Changes to a minibinder against a Clostridiaceae DUF2508 protein

The target is a DUF2508 domain-containing protein from Clostridiaceae.

Target sequence: MNRYSVVQYLLRKGSKYTPKQKKLLKDIEMARQELERCRIYFDTVKDPHLVDYAIYMEEAAKAKYMYLLNEMKKNKIKLKYKNISKNLDNNRKLS

Starting binder sequence: MSREEIYNILLIAIEFAADRFDAEGLDPEELARALIESNLSKEEIIDELVKKFKKLSDEGISAEEIRRVLEKVFLKLKISIEERQ

Backbone model:
């Protein structure tokens, strides 16, 4: 469970999200994973031309991820990935 | 390599690192201009950027990781020099 994205966990538990909101959450998680793959690729490559390519790939992936986060705000999903992860870890701080 | 070209590479490097390490309170254009005007060597520029990002990145990111990322981005500078010949 915690190996997976907090977004995927919420989608399994979140019957209150509309189909449009659920699709957006899935798209955000896919974009997050792609950004992570681009970062790993940048760390791996050694050829200067591939480094240049890797920089563009990572910037493009981040732009898409940020766009989708903005769409989430427009669709009344107040989801901060950091806060959701923190909430799952903070069971012992329940008020 | 023209001064404008070096500036653009510096700007790319600073913005990329700022995004990668979530650095706040940084003006990439202002920093790139200051570095261009400073007469610092490539290595000295990297040293200054590592110090700057280490201060701005509170997440326990090591100076070694910051340096590795910056040195990779600066490989682009070598390609541009070779292609001019």
């Amino acid at each position: 469970m915690n190996r997976y994205s907090v977004v995927q966990y919420l989608l399994r538990k979140g019957s209150k999200y509309t189909p449009k909101q659920k699709k957006l959450l899935k798209d955000i998680e896919m974009a997050r994973q792609e950004l992570e793959r681009c970062r790993i690729y940048f760390d791996t490559v050694k050829d200067p031309h591939l480094v240049d390519y890797a920089i563009y790939m990572e910037e493009a992936a981040k732009a898409k991820y940020m766009y989708l986060l903005n769409e989430m705000k427009k669709n009344k999903i107040k989801l901060k990935y950091k806060n959701i992860s923190k909430n799952l870890d903070n069971n012992r701080k329940l008020s | 390599m023209s001064r404008e070209e070096i500036y653009n590479i510096l700007l790319i490097a600073i913005e990329f690192a700022a995004d990668r390490f979530d650095a706040e309170g940084l003006d990439p254009e202002e920093l790139a201009r200051a570095l261009i005007e400073s007469n610092l060597s490539k290595e000295e520029i990297i040293d200054e950027l590592v110090k700057k990002f280490k201060k701005l990145s509170d997440e326990g990111i090591s100076a070694e990781e910051i340096r590795r990322v910056l040195e990779k981005v600066f490989l682009k500078l070598k390609i541009s020099i070779e292609e001019r010949q």

Every structure and outcome described here is a computational prediction, and none comes from a binding experiment.

The first mutant combines Phe16→Arg and Lys76→Tyr, and it ranks far worse than the starting design. In the binder's first helix, Phe16 lies against the target's Phe42, Ile55, Glu58 and Glu59, while Lys76, in the fourth helix, forms a salt bridge with the target's Asp52. The mutant cannot be placed reliably on the target. Either burying a charge in place of the ring or losing the salt bridge could be responsible.

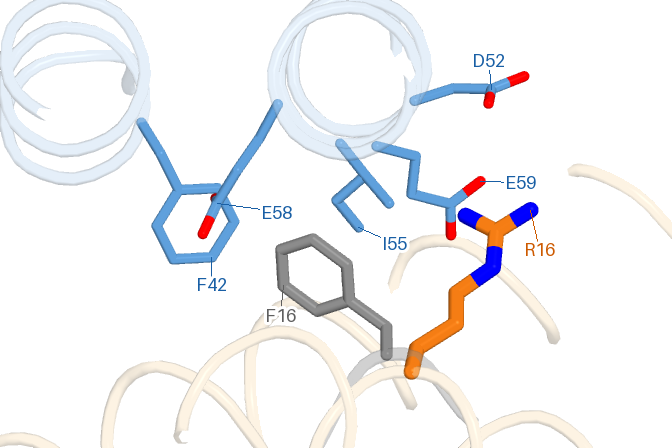
Phe16→Arg near the target's Phe42, Ile55, Glu58 and Glu59, with the old side chain gray, the new one orange and target residues blue. Throughout, dashed lines are the polar contacts of just the one model drawn; a bond that most other predictions lack is treated as absent in the text.

Arg20→Asn with Arg68→Gln is expected to reduce affinity sharply. The binder's Arg20 forms salt bridges with the target's Asp43 and Glu58 and hydrogen-bonds to the backbone of Arg39, and the binder's Arg68 also pairs with Asp43. Shorter, neutral amides cannot form salt bridges, which may be why the binding mode becomes uncertain.

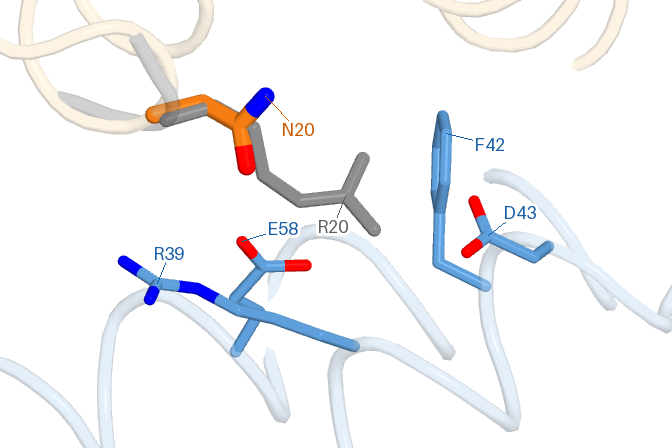
Arg20→Asn, overlaid on the earlier pose, with the target's Arg39, Phe42, Asp43 and Glu58.

With Val69→Ile and Glu83→Phe, both in the fourth helix, the design ranks much lower. Val69 rests on the target's Phe42, whereas Glu83 has no lasting contact. The larger isoleucine might crowd Phe42, but the model finds no dependable arrangement in which to check this, and the phenylalanine could equally be the cause.

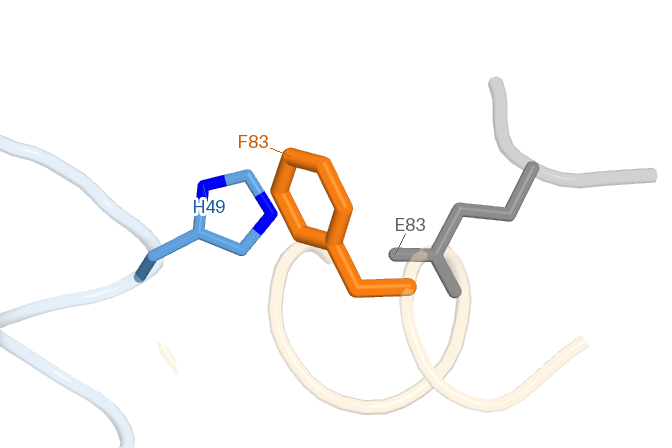
Glu83→Phe, overlaid on the earlier pose, with the target's His49.

Changing the binder's Glu59→Pro gives a mutant that ranks worse. This loop residue makes no regular contact with the target, yet the mutant's placement is uncertain. Proline restricts the backbone and may disturb how the loop positions the neighboring helices.

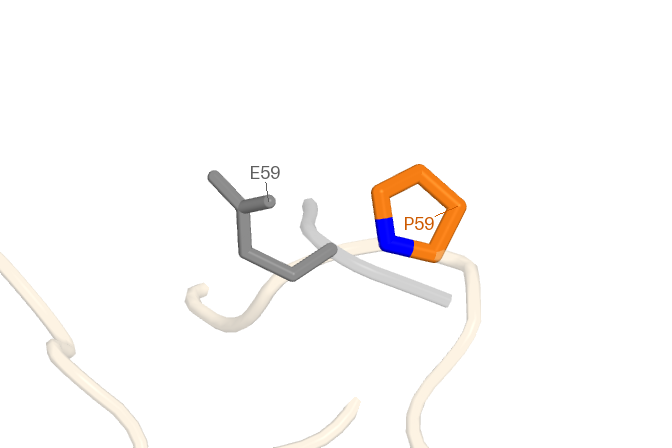
Glu59→Pro, overlaid on the earlier pose, with no target residue close enough to draw.

Glu15→Arg, in the first helix, is expected to enhance affinity and is carried forward as the best design so far. Neither side chain holds a persistent contact in these models, so contacts do not explain the gain. One possibility is that a positive charge is more welcome near the acidic target surface that the binder's adjacent Phe16 occupies.

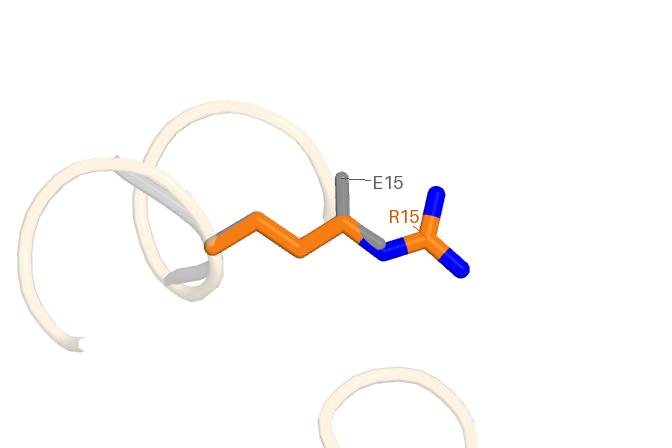
Glu15→Arg, with the old binder overlaid on the new pose and no target residue close enough to draw.

Phe16→Ile together with Arg20→Lys ranks far below the best design so far, and no clear complex emerges. Isoleucine is hydrophobic but lacks the flat ring that covers the target's Phe42 and Ile55. Lysine keeps the charge but lacks arginine's broad head group, which spans the target's Asp43 and Glu58. Either substitution could spoil the fit.

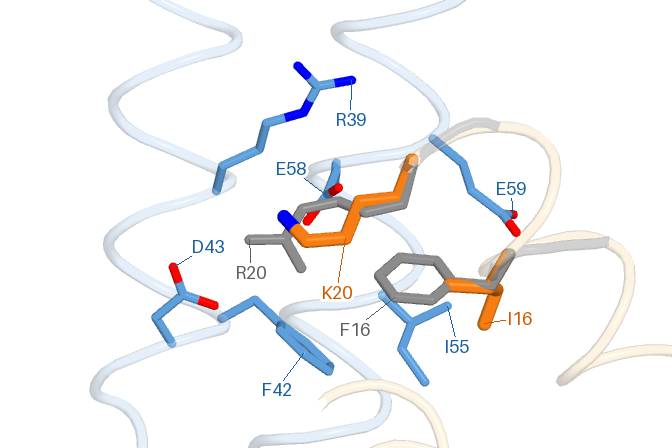
Phe16→Ile and Arg20→Lys, overlaid on the earlier pose, with the target's Arg39, Phe42, Asp43, Ile55, Glu58 and Glu59.

Phe16→Trp alone is expected to reduce affinity greatly. The side chain stays aromatic, but the model can no longer seat the binder with any certainty. The space among the target's Phe42, Ile55, Glu58 and Glu59 probably suits the size and shape of phenylalanine, leaving too little room for a double ring.

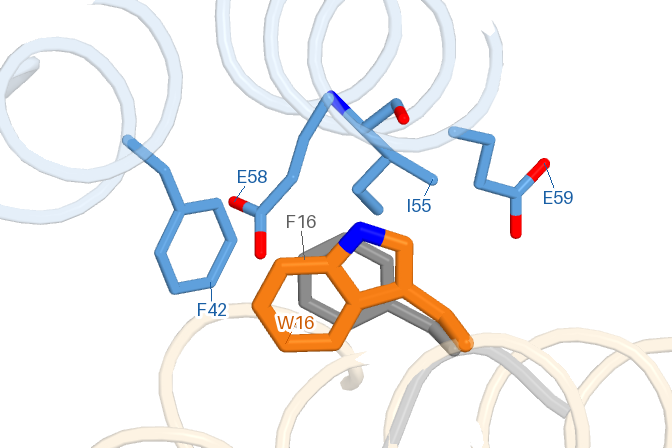
Phe16→Trp, overlaid on the earlier pose, with the target's Phe42, Ile55, Glu58 and Glu59.

The mutant carrying Phe16→Gln and Lys72→Glu ranks far worse. Glutamine puts a polar group where the ring sat. The binder's Lys72 lies on the target's Phe42 and Val51 and donates hydrogen bonds to the backbone of Phe42, Asp43 and Val45, which glutamate cannot do. The mutant has no well-defined position on the target, and the two effects cannot be separated.

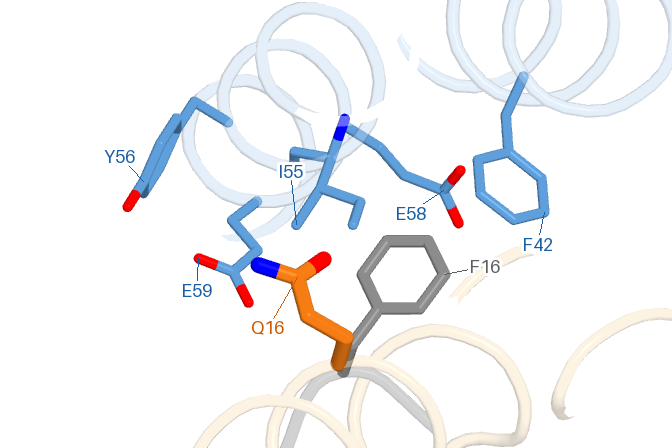
Phe16→Gln, overlaid on the earlier pose, with the target's Phe42, Ile55, Tyr56, Glu58 and Glu59.

Gly25→Tyr leaves the ranking about where it was and is not kept. This binder loop position does not engage the target with either residue, so the added ring seems to find nothing to bind.

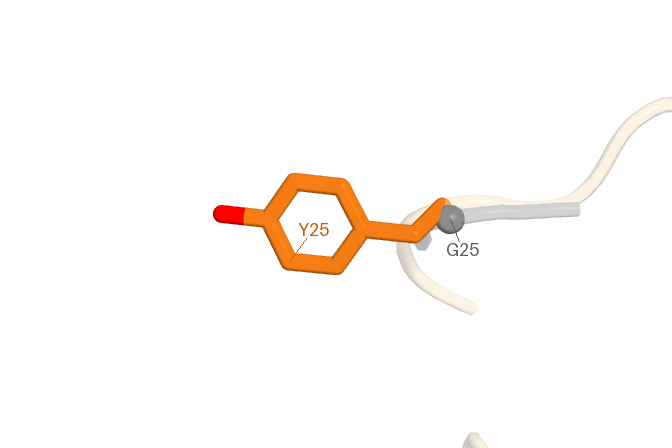
Gly25→Tyr, with the old binder overlaid on the new pose and no target residue close enough to draw.

Asp19→Asn with Ala23→Val ranks higher, and both changes enter the best design so far. The binder's Asp19 sits close to the like-charged Glu59 of the target. Asparagine removes that pairing, keeps the backbone hydrogen bond to the target's Lys62 and packs against that lysine. The binder's Ile79 also gains contact with the target's His49. Relief of repulsion is a plausible reason for the gain, although loop position 23, which stays clear of the target, could contribute indirectly.

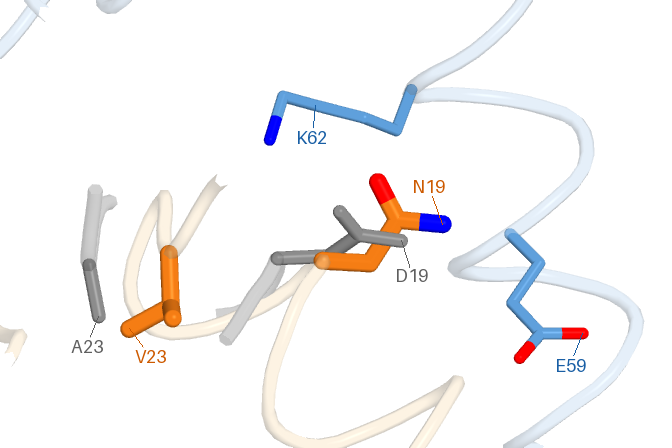
Asp19→Asn and Ala23→Val with the target's Glu59 and Lys62.

Pairing Arg20→Lys with Ile79→Val is expected to reduce affinity by a large margin, and the predicted placement becomes unreliable. Lysine may not reproduce arginine's links to the target's Arg39 backbone, Asp43 and Glu58, while valine offers less surface than Ile79 to the target's Pro48 and His49. Both mutants with Lys20 fare badly, but each carries a second change.

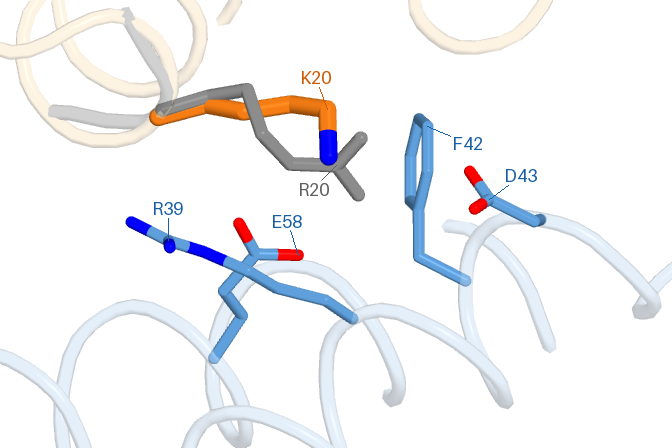
Arg20→Lys, overlaid on the earlier pose, with the target's Arg39, Phe42, Asp43 and Glu58.

Lys72→Ser ranks better and becomes part of the best design so far. Serine gives up the lysine's backbone hydrogen bonds and packing and only grazes the target's Phe42, but the binder shifts. Its Lys76 leaves the salt bridge with the target's Asp52, packs against Phe42 and hydrogen-bonds to the backbone of Phe42 and Asp43. The binder's Val69 loses contact with Phe42, and its Val73 with Ile55. A small residue at 72 apparently lets a lysine one turn along the helix take over the site, in a more favorable overall fit.

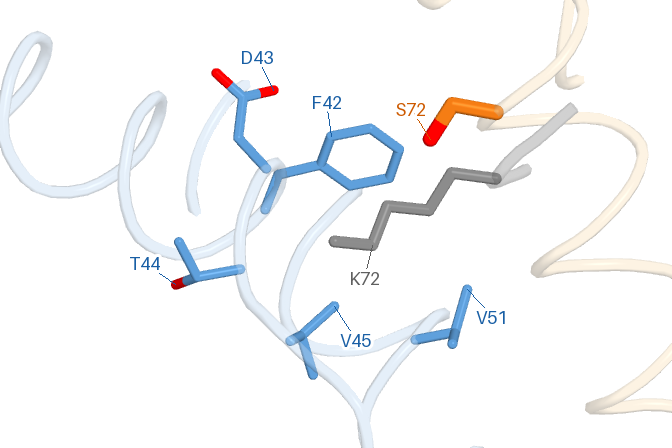
Lys72→Ser with the target's Phe42, Asp43, Thr44, Val45 and Val51.

Glu24→Gly with Ser80→Ala makes no real difference to the ranking, and neither is adopted. Binder loop position 24 has no stable contact before or after. Ser80 hydrogen-bonds to the backbone of the target's Pro48 and packs on that residue. Alanine keeps only the packing, which suggests that the hydrogen bond is dispensable.

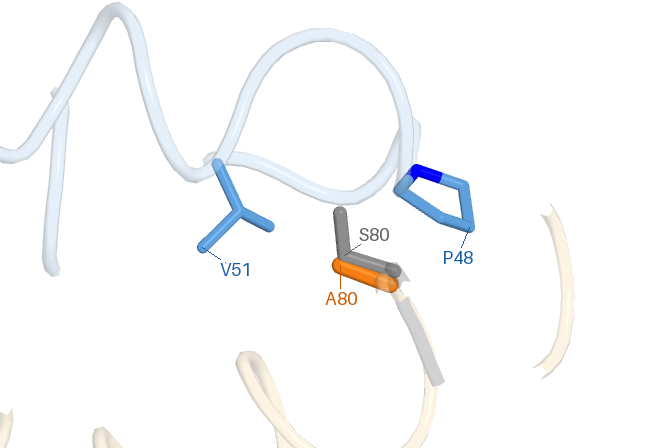
Ser80→Ala with the target's Pro48 and Val51.

Glu24→Gly with Asp58→Ser ranks about level with the best design so far and is set aside. Neither original residue holds on to the target. The new serine, in a binder loop, brushes the target's Asn90, probably too lightly to matter.

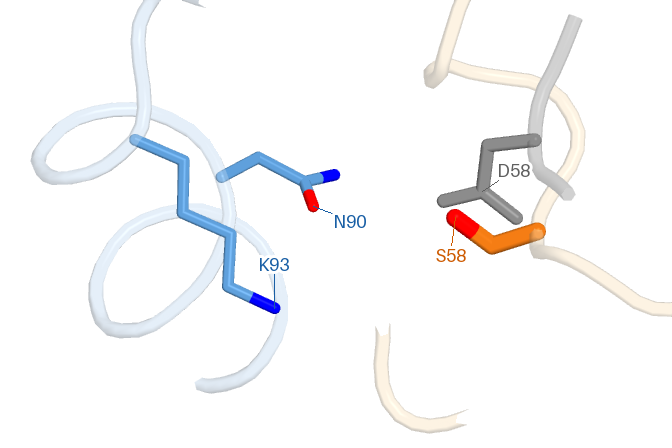
Asp58→Ser with the target's Asn90 and Lys93.

Leu26→Ile is expected to leave affinity essentially unchanged and is not retained. Neither isomer at this loop position contacts the target consistently. Elsewhere the binder's Arg15 picks up packing against the target's Glu59, without a noticeable benefit.

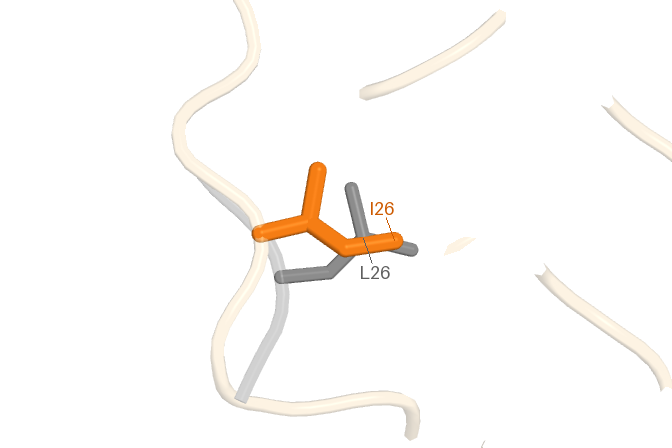
Leu26→Ile, with no target residue close enough to draw.

With Asp58→Tyr the design ranks much as before, so the aspartate stays. The longer side chain just reaches Lys93, Leu94 and Ser95 at the end of the target chain. As with serine here, a glancing contact with that end seems to add little.

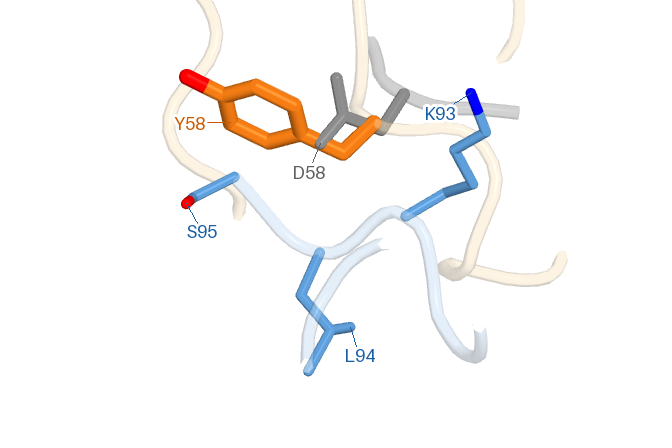
Asp58→Tyr with the target's Lys93, Leu94 and Ser95.

Arg20→Trp with Ile61→Gln ranks about the same and is not carried forward. Tryptophan loses the salt bridges to the target's Asp43 and Glu58, but it also removes a positive charge from beside Arg39. It packs on Arg39, Phe42 and Glu58 and makes a backbone hydrogen bond to Arg39, while the binder's Ser72 settles against Phe42. Loop position 61 remains out of contact. Broad packing may therefore be able to replace the charge pairing at position 20 in this pose.

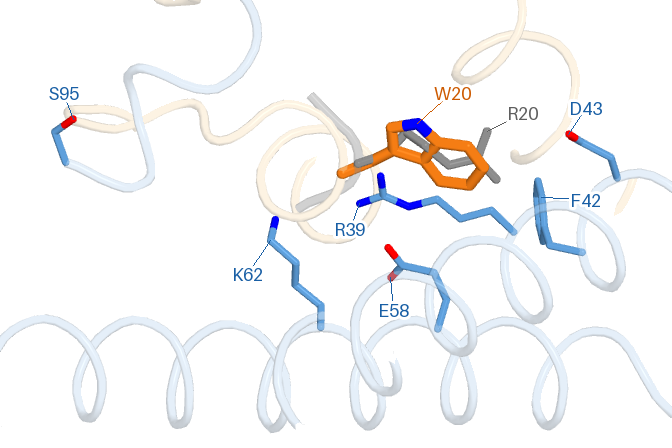
Arg20→Trp with the target's Arg39, Phe42, Asp43, Glu58 and Lys62.

Glu24→Gly with Leu56→Tyr neither raises nor lowers the ranking appreciably, and the best design so far stands. Position 56 lies in the binder's third helix, and neither it nor position 24 gains a lasting contact with the target.

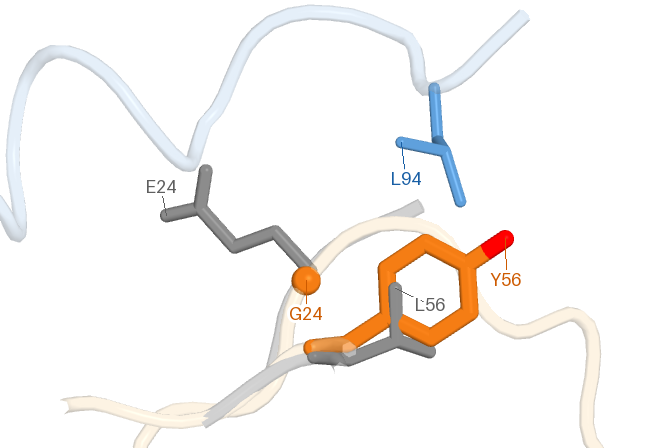
Leu56→Tyr and Glu24→Gly, with the old binder overlaid on the new pose, and the target's Leu94.

Arg15→Lys with Asn19→Asp is expected to reduce affinity markedly and is dropped. In the best design so far, Arg15 now forms a salt bridge with the target's Glu59, which lysine does not maintain. Aspartate at 19 keeps the backbone hydrogen bond to the target's Lys62 but loses the packing there and again puts a negative charge beside Glu59. The binder's Lys76 also loses contact with the target's Val45. Both changes worsen the charge match around Glu59, a likely cause of the drop, though their shares are unknown.

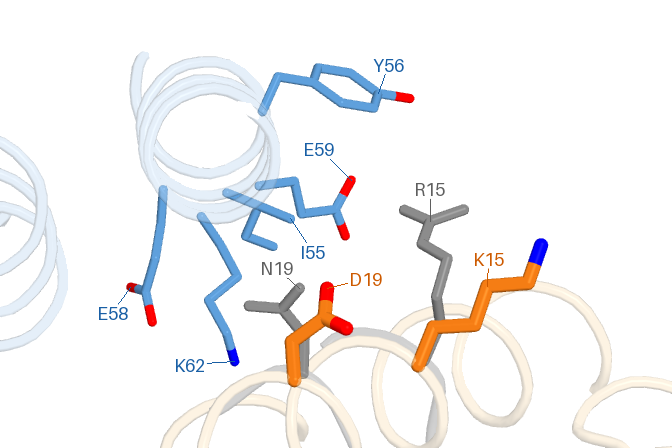
Arg15→Lys and Asn19→Asp with the target's Ile55, Tyr56, Glu58, Glu59 and Lys62.

The best design overall carries Glu15→Arg, Asp19→Asn, Ala23→Val and Lys72→Ser. It ranks far better than the starting design, and its interface is predicted with confidence.

Final binder sequence: MSREEIYNILLIAIRFAANRFDVEGLDPEELARALIESNLSKEEIIDELVKKFKKLSDEGISAEEIRRVLESVFLKLKISIEERQ

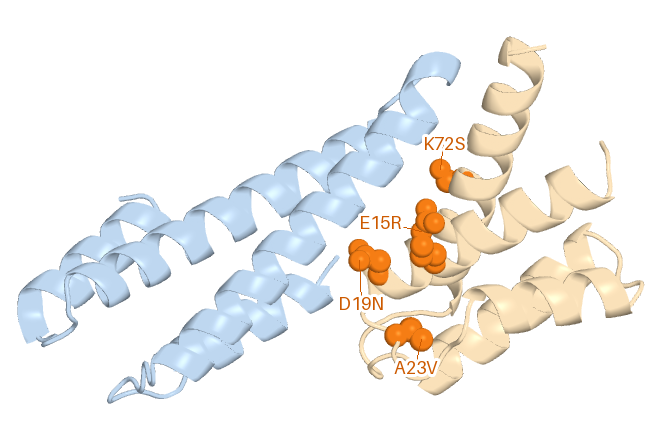
The final complex, with the target pale blue, the binder pale orange and the side chains that differ from the start as orange spheres.

The predictions favor a binder that covers the target's Phe42 and Ile55 with closely fitted hydrophobic side chains from its first and fourth helices. Phe16 is central, joined by Ile12 and Leu77 on Ile55 and by Val73 on Phe42. Every mutant that replaces Phe16 ranks far lower, although only tryptophan is tested alone.

Around this core, the models favor charges that complement the target's acidic residues. On the binder, Arg15 pairs with the target's Glu59, Arg20 with Asp43 and Glu58, and Arg84 with Asp52. Neutral Asn19 suits the spot between the target's Glu59 and Lys62, and the binder's Asp22 supplies a salt bridge to that lysine. Position 20 appears to need a long side chain with a broad, flat end, since tryptophan is tolerated in the shifted pose, whereas the earlier double mutants with asparagine or lysine rank poorly.

Along the fourth helix, the preferred arrangement has a small residue at 72, with Lys76 reaching the backbone of the target's Phe42 and Asp43, and with Ile79, Ser80 and Glu83 lying against the target's Pro48. The predictions argue against replacing Phe16, placing acidic side chains at binder positions 15 and 19, and putting proline at binder position 59. They show no clear gain from the changes at binder positions 24 to 26, 56 and 58, which at most skim the target.